# Minibinder mutations against an anti-sigma factor antagonist

The surface covered by this binder is a largely helical patch on an anti-sigma factor antagonist from a Poribacteria bacterium. It is hydrophobic in the middle, with polar and charged side chains around the rim. All structures and binding effects here are predictions from modelled interfaces, not measurements.

Target sequence, possibly one domain of the full protein: MEFNIRHRAGVTIFSPSGEIIGDASREFREVVAEQLASTSEAPKFLFDFATAPMMDSTGLGVLIGTCSTIMPKGGQVALINPSSKINTLIAASKLTAMFEQYSNEDEAIAALTTG

Starting binder, 76 residues: DNFNSLYSAEFLEDLRNFMRPMLKFLRKIKKKTKEEKKVIREIEKYLKEEPTDEKSVEKFLSDFAKLLKEIKKVLQ

The two are predicted to dock like this:
């Protein structure tokens, strides 16, 4: 399982490749936790699921844990390119209102950098 | 934890771990409003839930969503 991590305009961008299930979800948690441990004031995180066709509930929990850590610091979490399966999981879990979603990376970066 | 569920034990614990820092923050407010006191009690009740079957897991998810809305209202 590969987790590409980039930084643009003060935004940390996670681009996981492959299915975020089982052991991969636990690896996802560890990778995200490392980035969270080094955050500054008002951290901005973007998850790009373009190459992640599905995610289990453990993986969704990683997104919740990210929100839990950065929202008290004035930070934000955004999603782009969720698959239909990932969107179905978020909706079934009643978490649709928890995550900001944008159409593409440029749009998400613009929103995250202007507030 | 042995019930067959779409939702892992780790995910359910992540929901609890979202609420624990919120409870801690709300408890530190010096002059609490009536709504803040109510939200504190509801989070405390939520953290005592032990989902063991599909029905109780659905309640756990529904209660989380309701609480998130109430927390946002009192913190705005």
């Amino acid at each position: 399982m590969e987790f590409n991590i980039r930084h643009r305009a003060g935004v940390t961008i996670f681009s996981p490749s492959g299915e975020i299930i089982g052991d991969a979800s636990r690896e996802f948690r560890e990778v995200v936790a490392e980035q969270l441990a080094s955050t500054s004031e008002a951290p901005k995180f973007l998850f790009d699921f373009a190459t992640a066709p599905m995610m289990d509930s453990t993986g969704l929990g990683v997104l919740i844990g990210t929100c839990s850590t950065i929202m008290p610091k004035g930070g934000q979490v955004a999603l782009i390119n969720p698959s239909s399966k990932i969107n179905t999981l978020i909706a079934a879990s009643k978490l649709t209102a928890m995550f900001e979603q944008y159409s593409n990376e440029d749009e998400a970066i613009a929103a995250l950098t202007t507030g | 934890d042995n019930f067959n569920s779409l939702y892992s034990a780790e995910f359910l614990e992540d929901l609890r771990n979202f609420m624990r820092p919120m409870l801690k923050f709300l408890r530190k407010i010096k002059k609490k409003t009536k709504e803040e006191k109510k939200v504190i009690r509801e989070i405390e009740k939520y953290l005592k839930e032990e989902p063991t079957d599909e029905k109780s897991v659905e309640k756990f998810l529904s209660d989380f969503a309701k609480l998130l809305k109430e927390i946002k209202k009192v913190l705005q």

The binder's first helix lays Phe11, Leu15 and Phe18 around target Ile64, while its third helix meets target Lys94, Leu95 and Met98. The binder's N-terminal loop hydrogen-bonds to target Ser57, Thr58 and Ala92. Each mutant is compared with the parent sequence, meaning the best design up to that point.

## D14S

Set against the parent sequence, the D14S mutant is indistinguishable in predicted binding. Asp14, in the binder's first helix, forms a salt bridge with target Arg29 and rests on target Gly61. Serine keeps the glycine contact but gives up the charge pair, which binder Glu10 takes over. The original bridge appears dispensable, and the parent sequence stays.

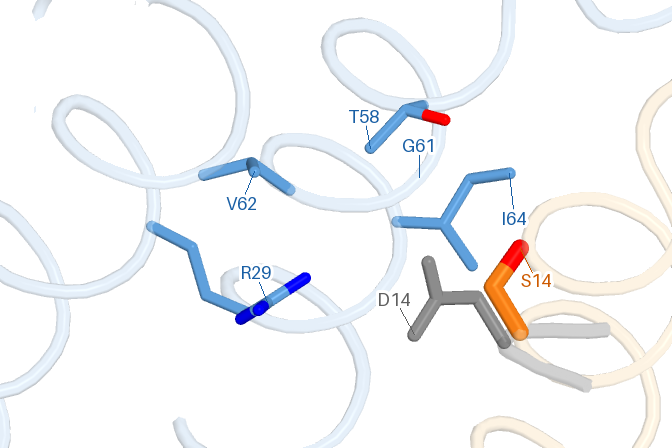
D14S near target Arg29 and Gly61, with the old side chain in gray, the new one in orange and target residues in blue. Here and below, any dashes link polar atoms that lie close in one sampled model; a bond that most other predictions lack is treated as absent in the text.

## L61E

The L61E mutant is predicted to bind less strongly. Leu61, in the binder's third helix, lies against target Lys94, whereas glutamate only grazes Ala92, Ser93 and Lys94 on the target. Binder Lys72 gains a salt bridge with target Glu100, but the binder's loop loses hydrogen bonds to target Ser57 and Ala92. Lysine has a long hydrocarbon stem, and covering it may matter more here than offering an opposite charge. Leucine remains.

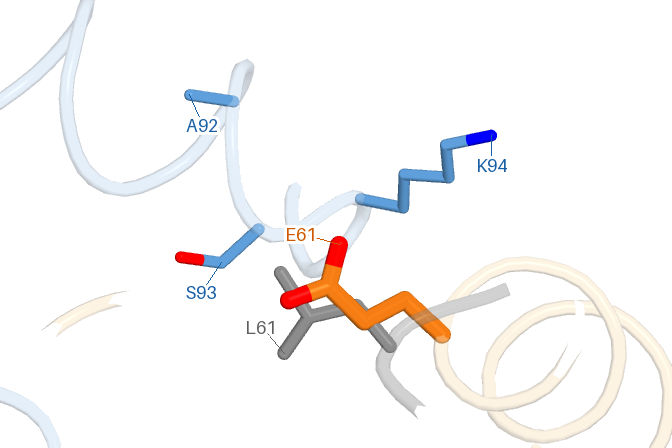
L61E beside target Ala92, Ser93 and Lys94.

## F64D

If the binder undergoes F64D, its complex is expected to form about as readily. Phe64, in the third helix, covers target Leu95 and Met98, while aspartate makes no lasting contact. The pose adjusts, with binder Leu15 reaching target Leu95 and binder Leu6 settling against target Ala92 and Ser93, although backbone hydrogen bonds to target Ser57 disappear. This repacking may compensate for the missing ring. The mutation is not kept.

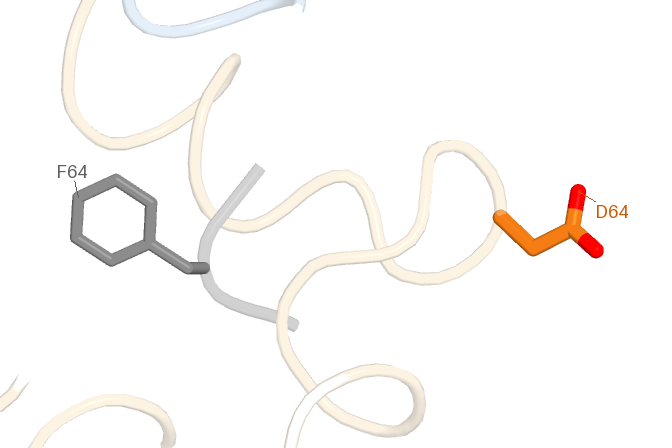
F64D with the old binder laid onto the new pose, where no target residue is close enough to be drawn.

## L68F

Taken on its own, L68F appears to favor binding in the model. Leu68, further along the binder's third helix, touches target Met98, and phenylalanine spans both Met98 and Met71. Flexible methionine side chains pack well against aromatic rings, and the wider coverage plausibly outweighs the lost hydrogen bond from binder Lys72 to the backbone of target Ala97. This mutant becomes the parent sequence.

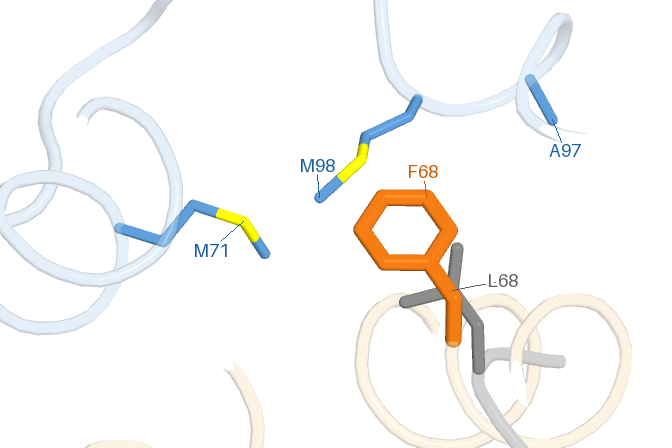
L68F with target Met71, Ala97 and Met98.

## F64M

With F64M, predicted binding goes down. The binder's phenylalanine lies against target Leu95 and Met98, but methionine merely brushes Leu95. Binder Phe18 also loses target Met71, and binder Leu6 loses target Leu89. Despite new contacts elsewhere, the packing seems poorer. Loss of the ring cannot be the whole explanation, since aspartate was tolerated, though on the earlier parent sequence and with an adjusted pose. Phe64 stays.

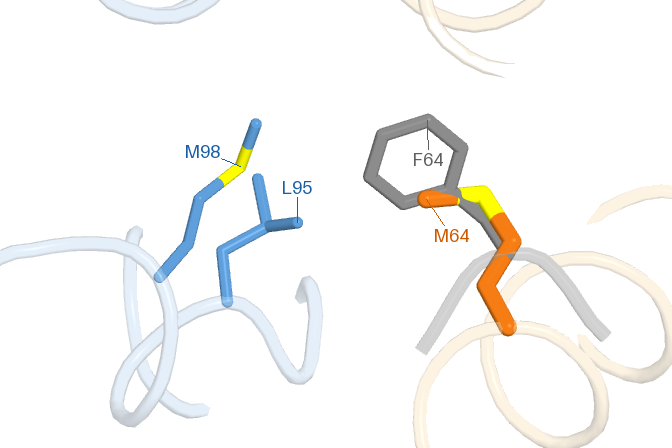
F64M facing target Leu95 and Met98.

## F64Y

The F64Y mutant looks like a step backward in the predictions. Tyrosine keeps target Met98, trades target Leu95 for Ile64, and hydrogen-bonds to target Ser68. Meanwhile binder Phe11 also comes off Leu95, and binder Ser8 loses its hydrogen bond to target Thr58. Satisfying the added hydroxyl may pull the surrounding packing out of place, so the new hydrogen bond brings no net benefit. The mutation is dropped.

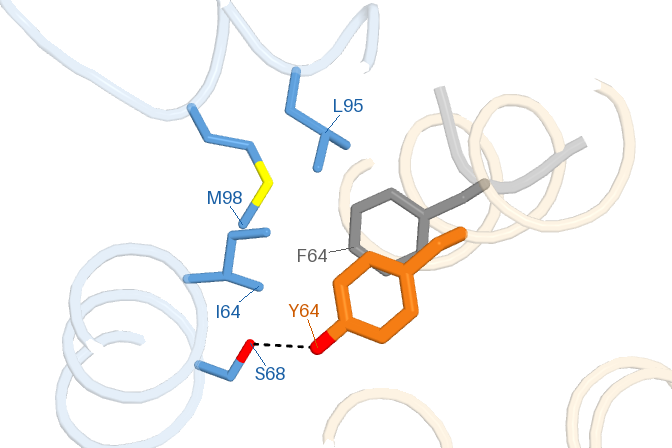
F64Y among target Ile64, Ser68, Leu95 and Met98.

## F68Y

Compared with the parent sequence, F68Y shows no clear difference in computed binding. The binder's ring still meets target Met98 but no longer reaches Met71. Elsewhere, binder Glu10 gains a hydrogen bond to target Thr58 and binder Leu15 meets target Ile64, while binder Leu61 leaves target Lys94. These shifts may cancel, and they show that the Met71 contact is not indispensable at this position. Phenylalanine is retained.

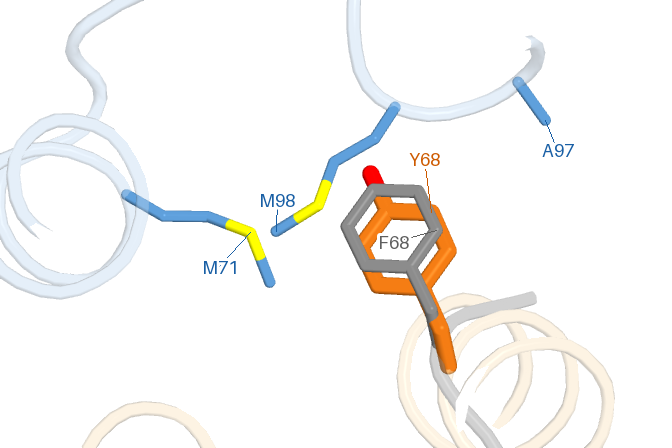
F68Y near target Met71, Ala97 and Met98.

## D14S with Phe68 present

On the current parent sequence, D14S is predicted to bind about as strongly. Serine again stays on target Gly61 and loses the salt bridge to target Arg29, this time without a replacement. That bridge probably contributes little, as is common for charge pairs near solvent. Asp14 remains in the binder.

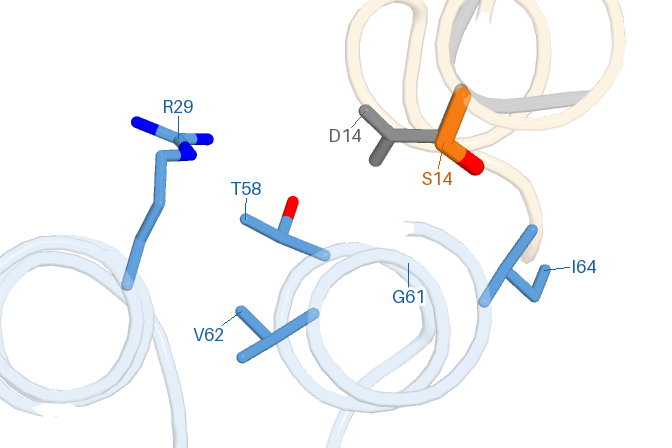
D14S with target Arg29, Thr58, Gly61, Val62 and Ile64.

## D14E

With D14E in the binder, the complex is expected to form less readily. Glutamate preserves both the salt bridge with target Arg29 and the contact with target Gly61. However, binder Leu6 and Ser8 lose their hydrogen bonds to target Ser57. Fitting a longer side chain may displace the nearby loop, which would explain why short, neutral serine fares better than this chemically conservative mutation. It is not adopted.

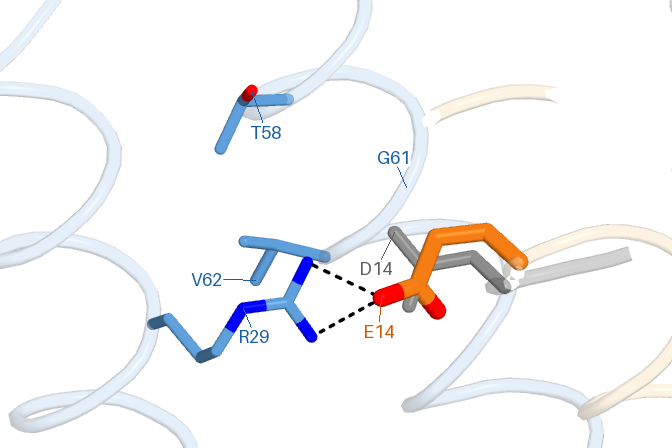
D14E beside target Arg29 and Gly61.

## E58D

By itself, E58D appears binding-neutral in the model. Glu58, in the binder's third helix, makes only glancing contact with target Lys94, whereas aspartate forms a salt bridge with it. Binder Tyr7 also gains a hydrogen bond to target Ser93. The cost of stripping water from these polar groups may offset their pairing. The parent sequence is unchanged.

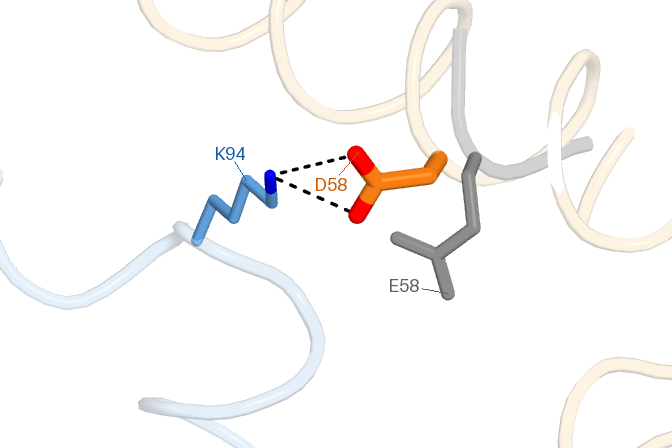
E58D next to target Lys94.

## A65Q

Predicted binding stays put with A65Q. Alanine and glutamine at this third-helix position both rest against target Lys94, and the amide finds no hydrogen-bond partner on the target. The extra length seems to be accommodated without being useful, so the binder keeps Ala65.

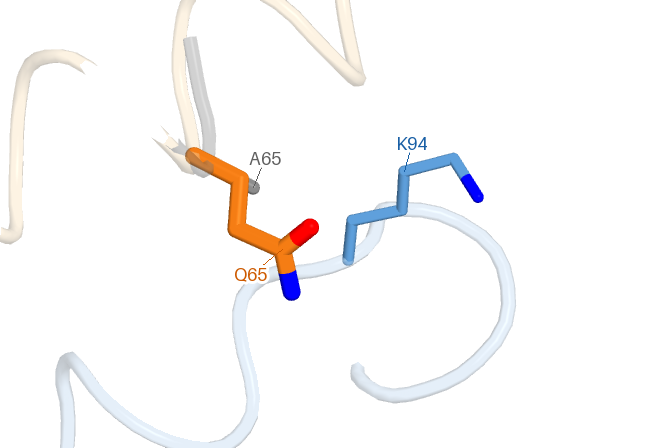
A65Q alongside target Lys94.

## F64W

Judging by the model, the F64W mutant is a setback. Tryptophan touches target Leu95 and Met98 just as phenylalanine does. Binder Tyr7 loses a hydrogen bond to the backbone of target Ser93, while binder Glu10 gains one to target Thr58. The larger ring may fit less comfortably, but the contacts do not explain the decline. Phe64 is kept.

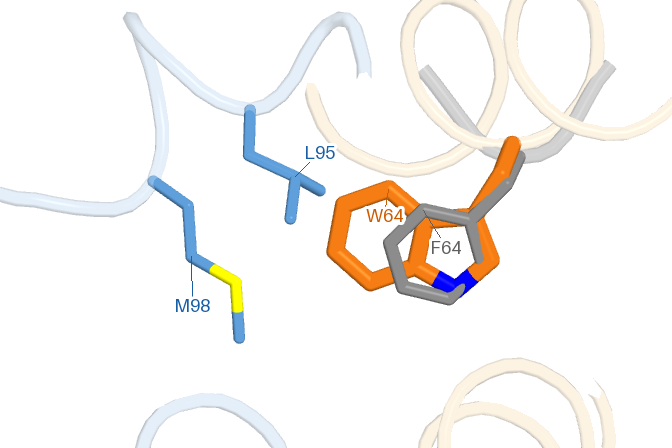
F64W against target Leu95 and Met98.

## F11L

Set beside the parent sequence, F11L is about equal in predicted binding. Phe11, in the binder's first helix, nestles among target Ser57, Leu60, Ile64 and Leu95, while leucine touches only target Ser93. The binder's loop also loses contacts with target Leu89 and Ser93. New hydrogen bonds from binder Glu10 to target Ser57 and Thr58 may compensate, though the tolerance is surprising given the lost packing. The mutation is not carried forward.

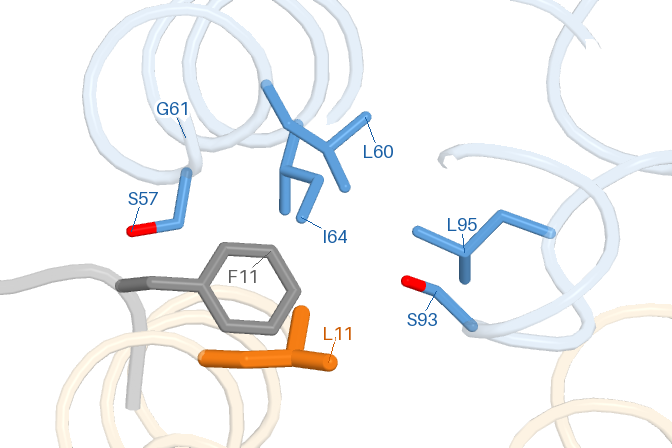
F11L near target Ser57, Leu60, Ile64, Ser93 and Leu95.

## F18N

The F18N mutant is expected to bind more weakly. Phe18, in the binder's first helix, reaches target Ile64, Cys67, Ser68, Met71 and Met98, and asparagine retains only Ser68. Binder Phe11 also loses target Leu95. A small polar amide is a poor match for this mostly nonpolar hollow, which likely needs a large hydrophobic side chain. Phe18 stays.

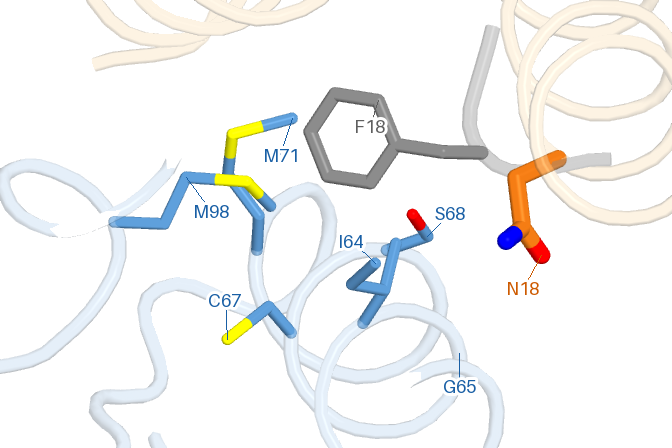
F18N with target Ile64, Cys67, Ser68, Met71 and Met98.

## L6M

If the binder takes L6M, the modelled complex forms about as readily. This loop residue keeps its backbone hydrogen bond to target Ser57, but methionine lacks leucine's contact with target Leu89. That side-chain contact therefore seems to add little. Leucine is retained.

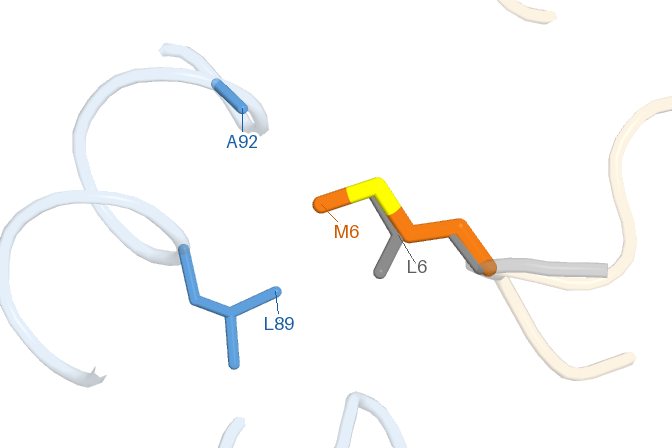
L6M near target Leu89 and Ala92.

## F25L

Taken alone, F25L is predicted to favor binding. Phe25, in the binder's first helix, has no consistent target contact, and leucine only skims target Pro72. Binder Asp14 and Leu15 gain contact with target Ile64 as binder Phe18 loses it. Binder Tyr7 gives up a hydrogen bond to target Ser93, and binder Met22 leaves target Ser68. The smaller side chain may let the helix seat differently, but the contacts offer no firm explanation. The mutation is kept.

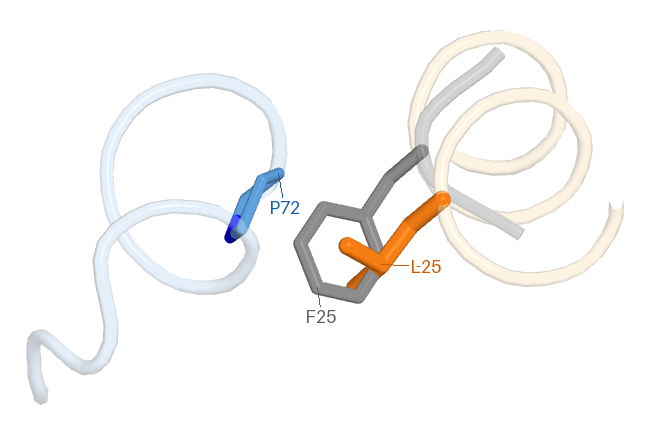
F25L near target Pro72.

## The resulting design

The best design overall carries L68F and F25L. Its predicted binding is far better than that of the starting binder, and its interface is modelled with confidence.

Final sequence: DNFNSLYSAEFLEDLRNFMRPMLKLLRKIKKKTKEEKKVIREIEKYLKEEPTDEKSVEKFLSDFAKLFKEIKKVLQ

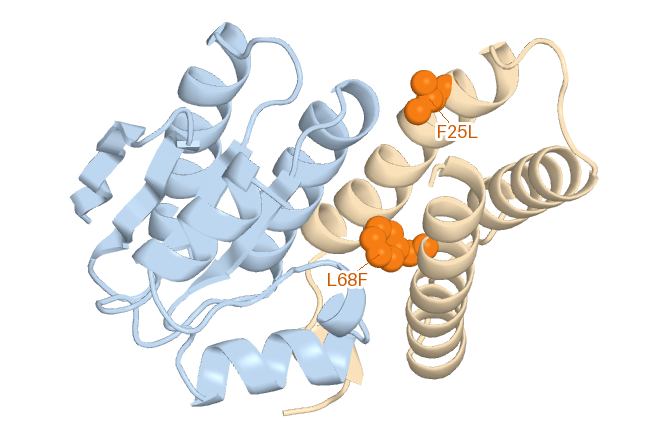
The whole final complex, with the target in pale blue, the binder in pale orange and the side chains changed by L68F and F25L as orange spheres.

## What this target wants

The predictions favor hydrophobic coverage of target Ile64, Met71, Leu95 and Met98. On the binder, that means a large nonpolar side chain such as phenylalanine at 18, and an aromatic ring at 68, where phenylalanine and tyrosine perform alike. Phenylalanine is the safest choice at binder position 64: methionine, tyrosine and tryptophan all fare worse, and the tolerance of aspartate comes with an adjusted pose on an earlier parent sequence. Binder Phe11 packs broadly but can give way to leucine.

Around the rim, the models prefer leucine to glutamate at binder position 61, against target Lys94, and leucine to phenylalanine at binder position 25. Binder position 14 suits a short side chain, either aspartate or serine. The binder loop's hydrogen bonds to target Ser57 and Thr58 seem worth preserving, since several mutants with weaker predicted binding lose some of them, though their loss is not always costly.

The predictions argue against a small polar residue at binder position 18 and against lengthening Asp14 to glutamate. They give little reason to pursue salt bridges with target Arg29 or Lys94, since removing the first or adding the second leaves computed binding about the same.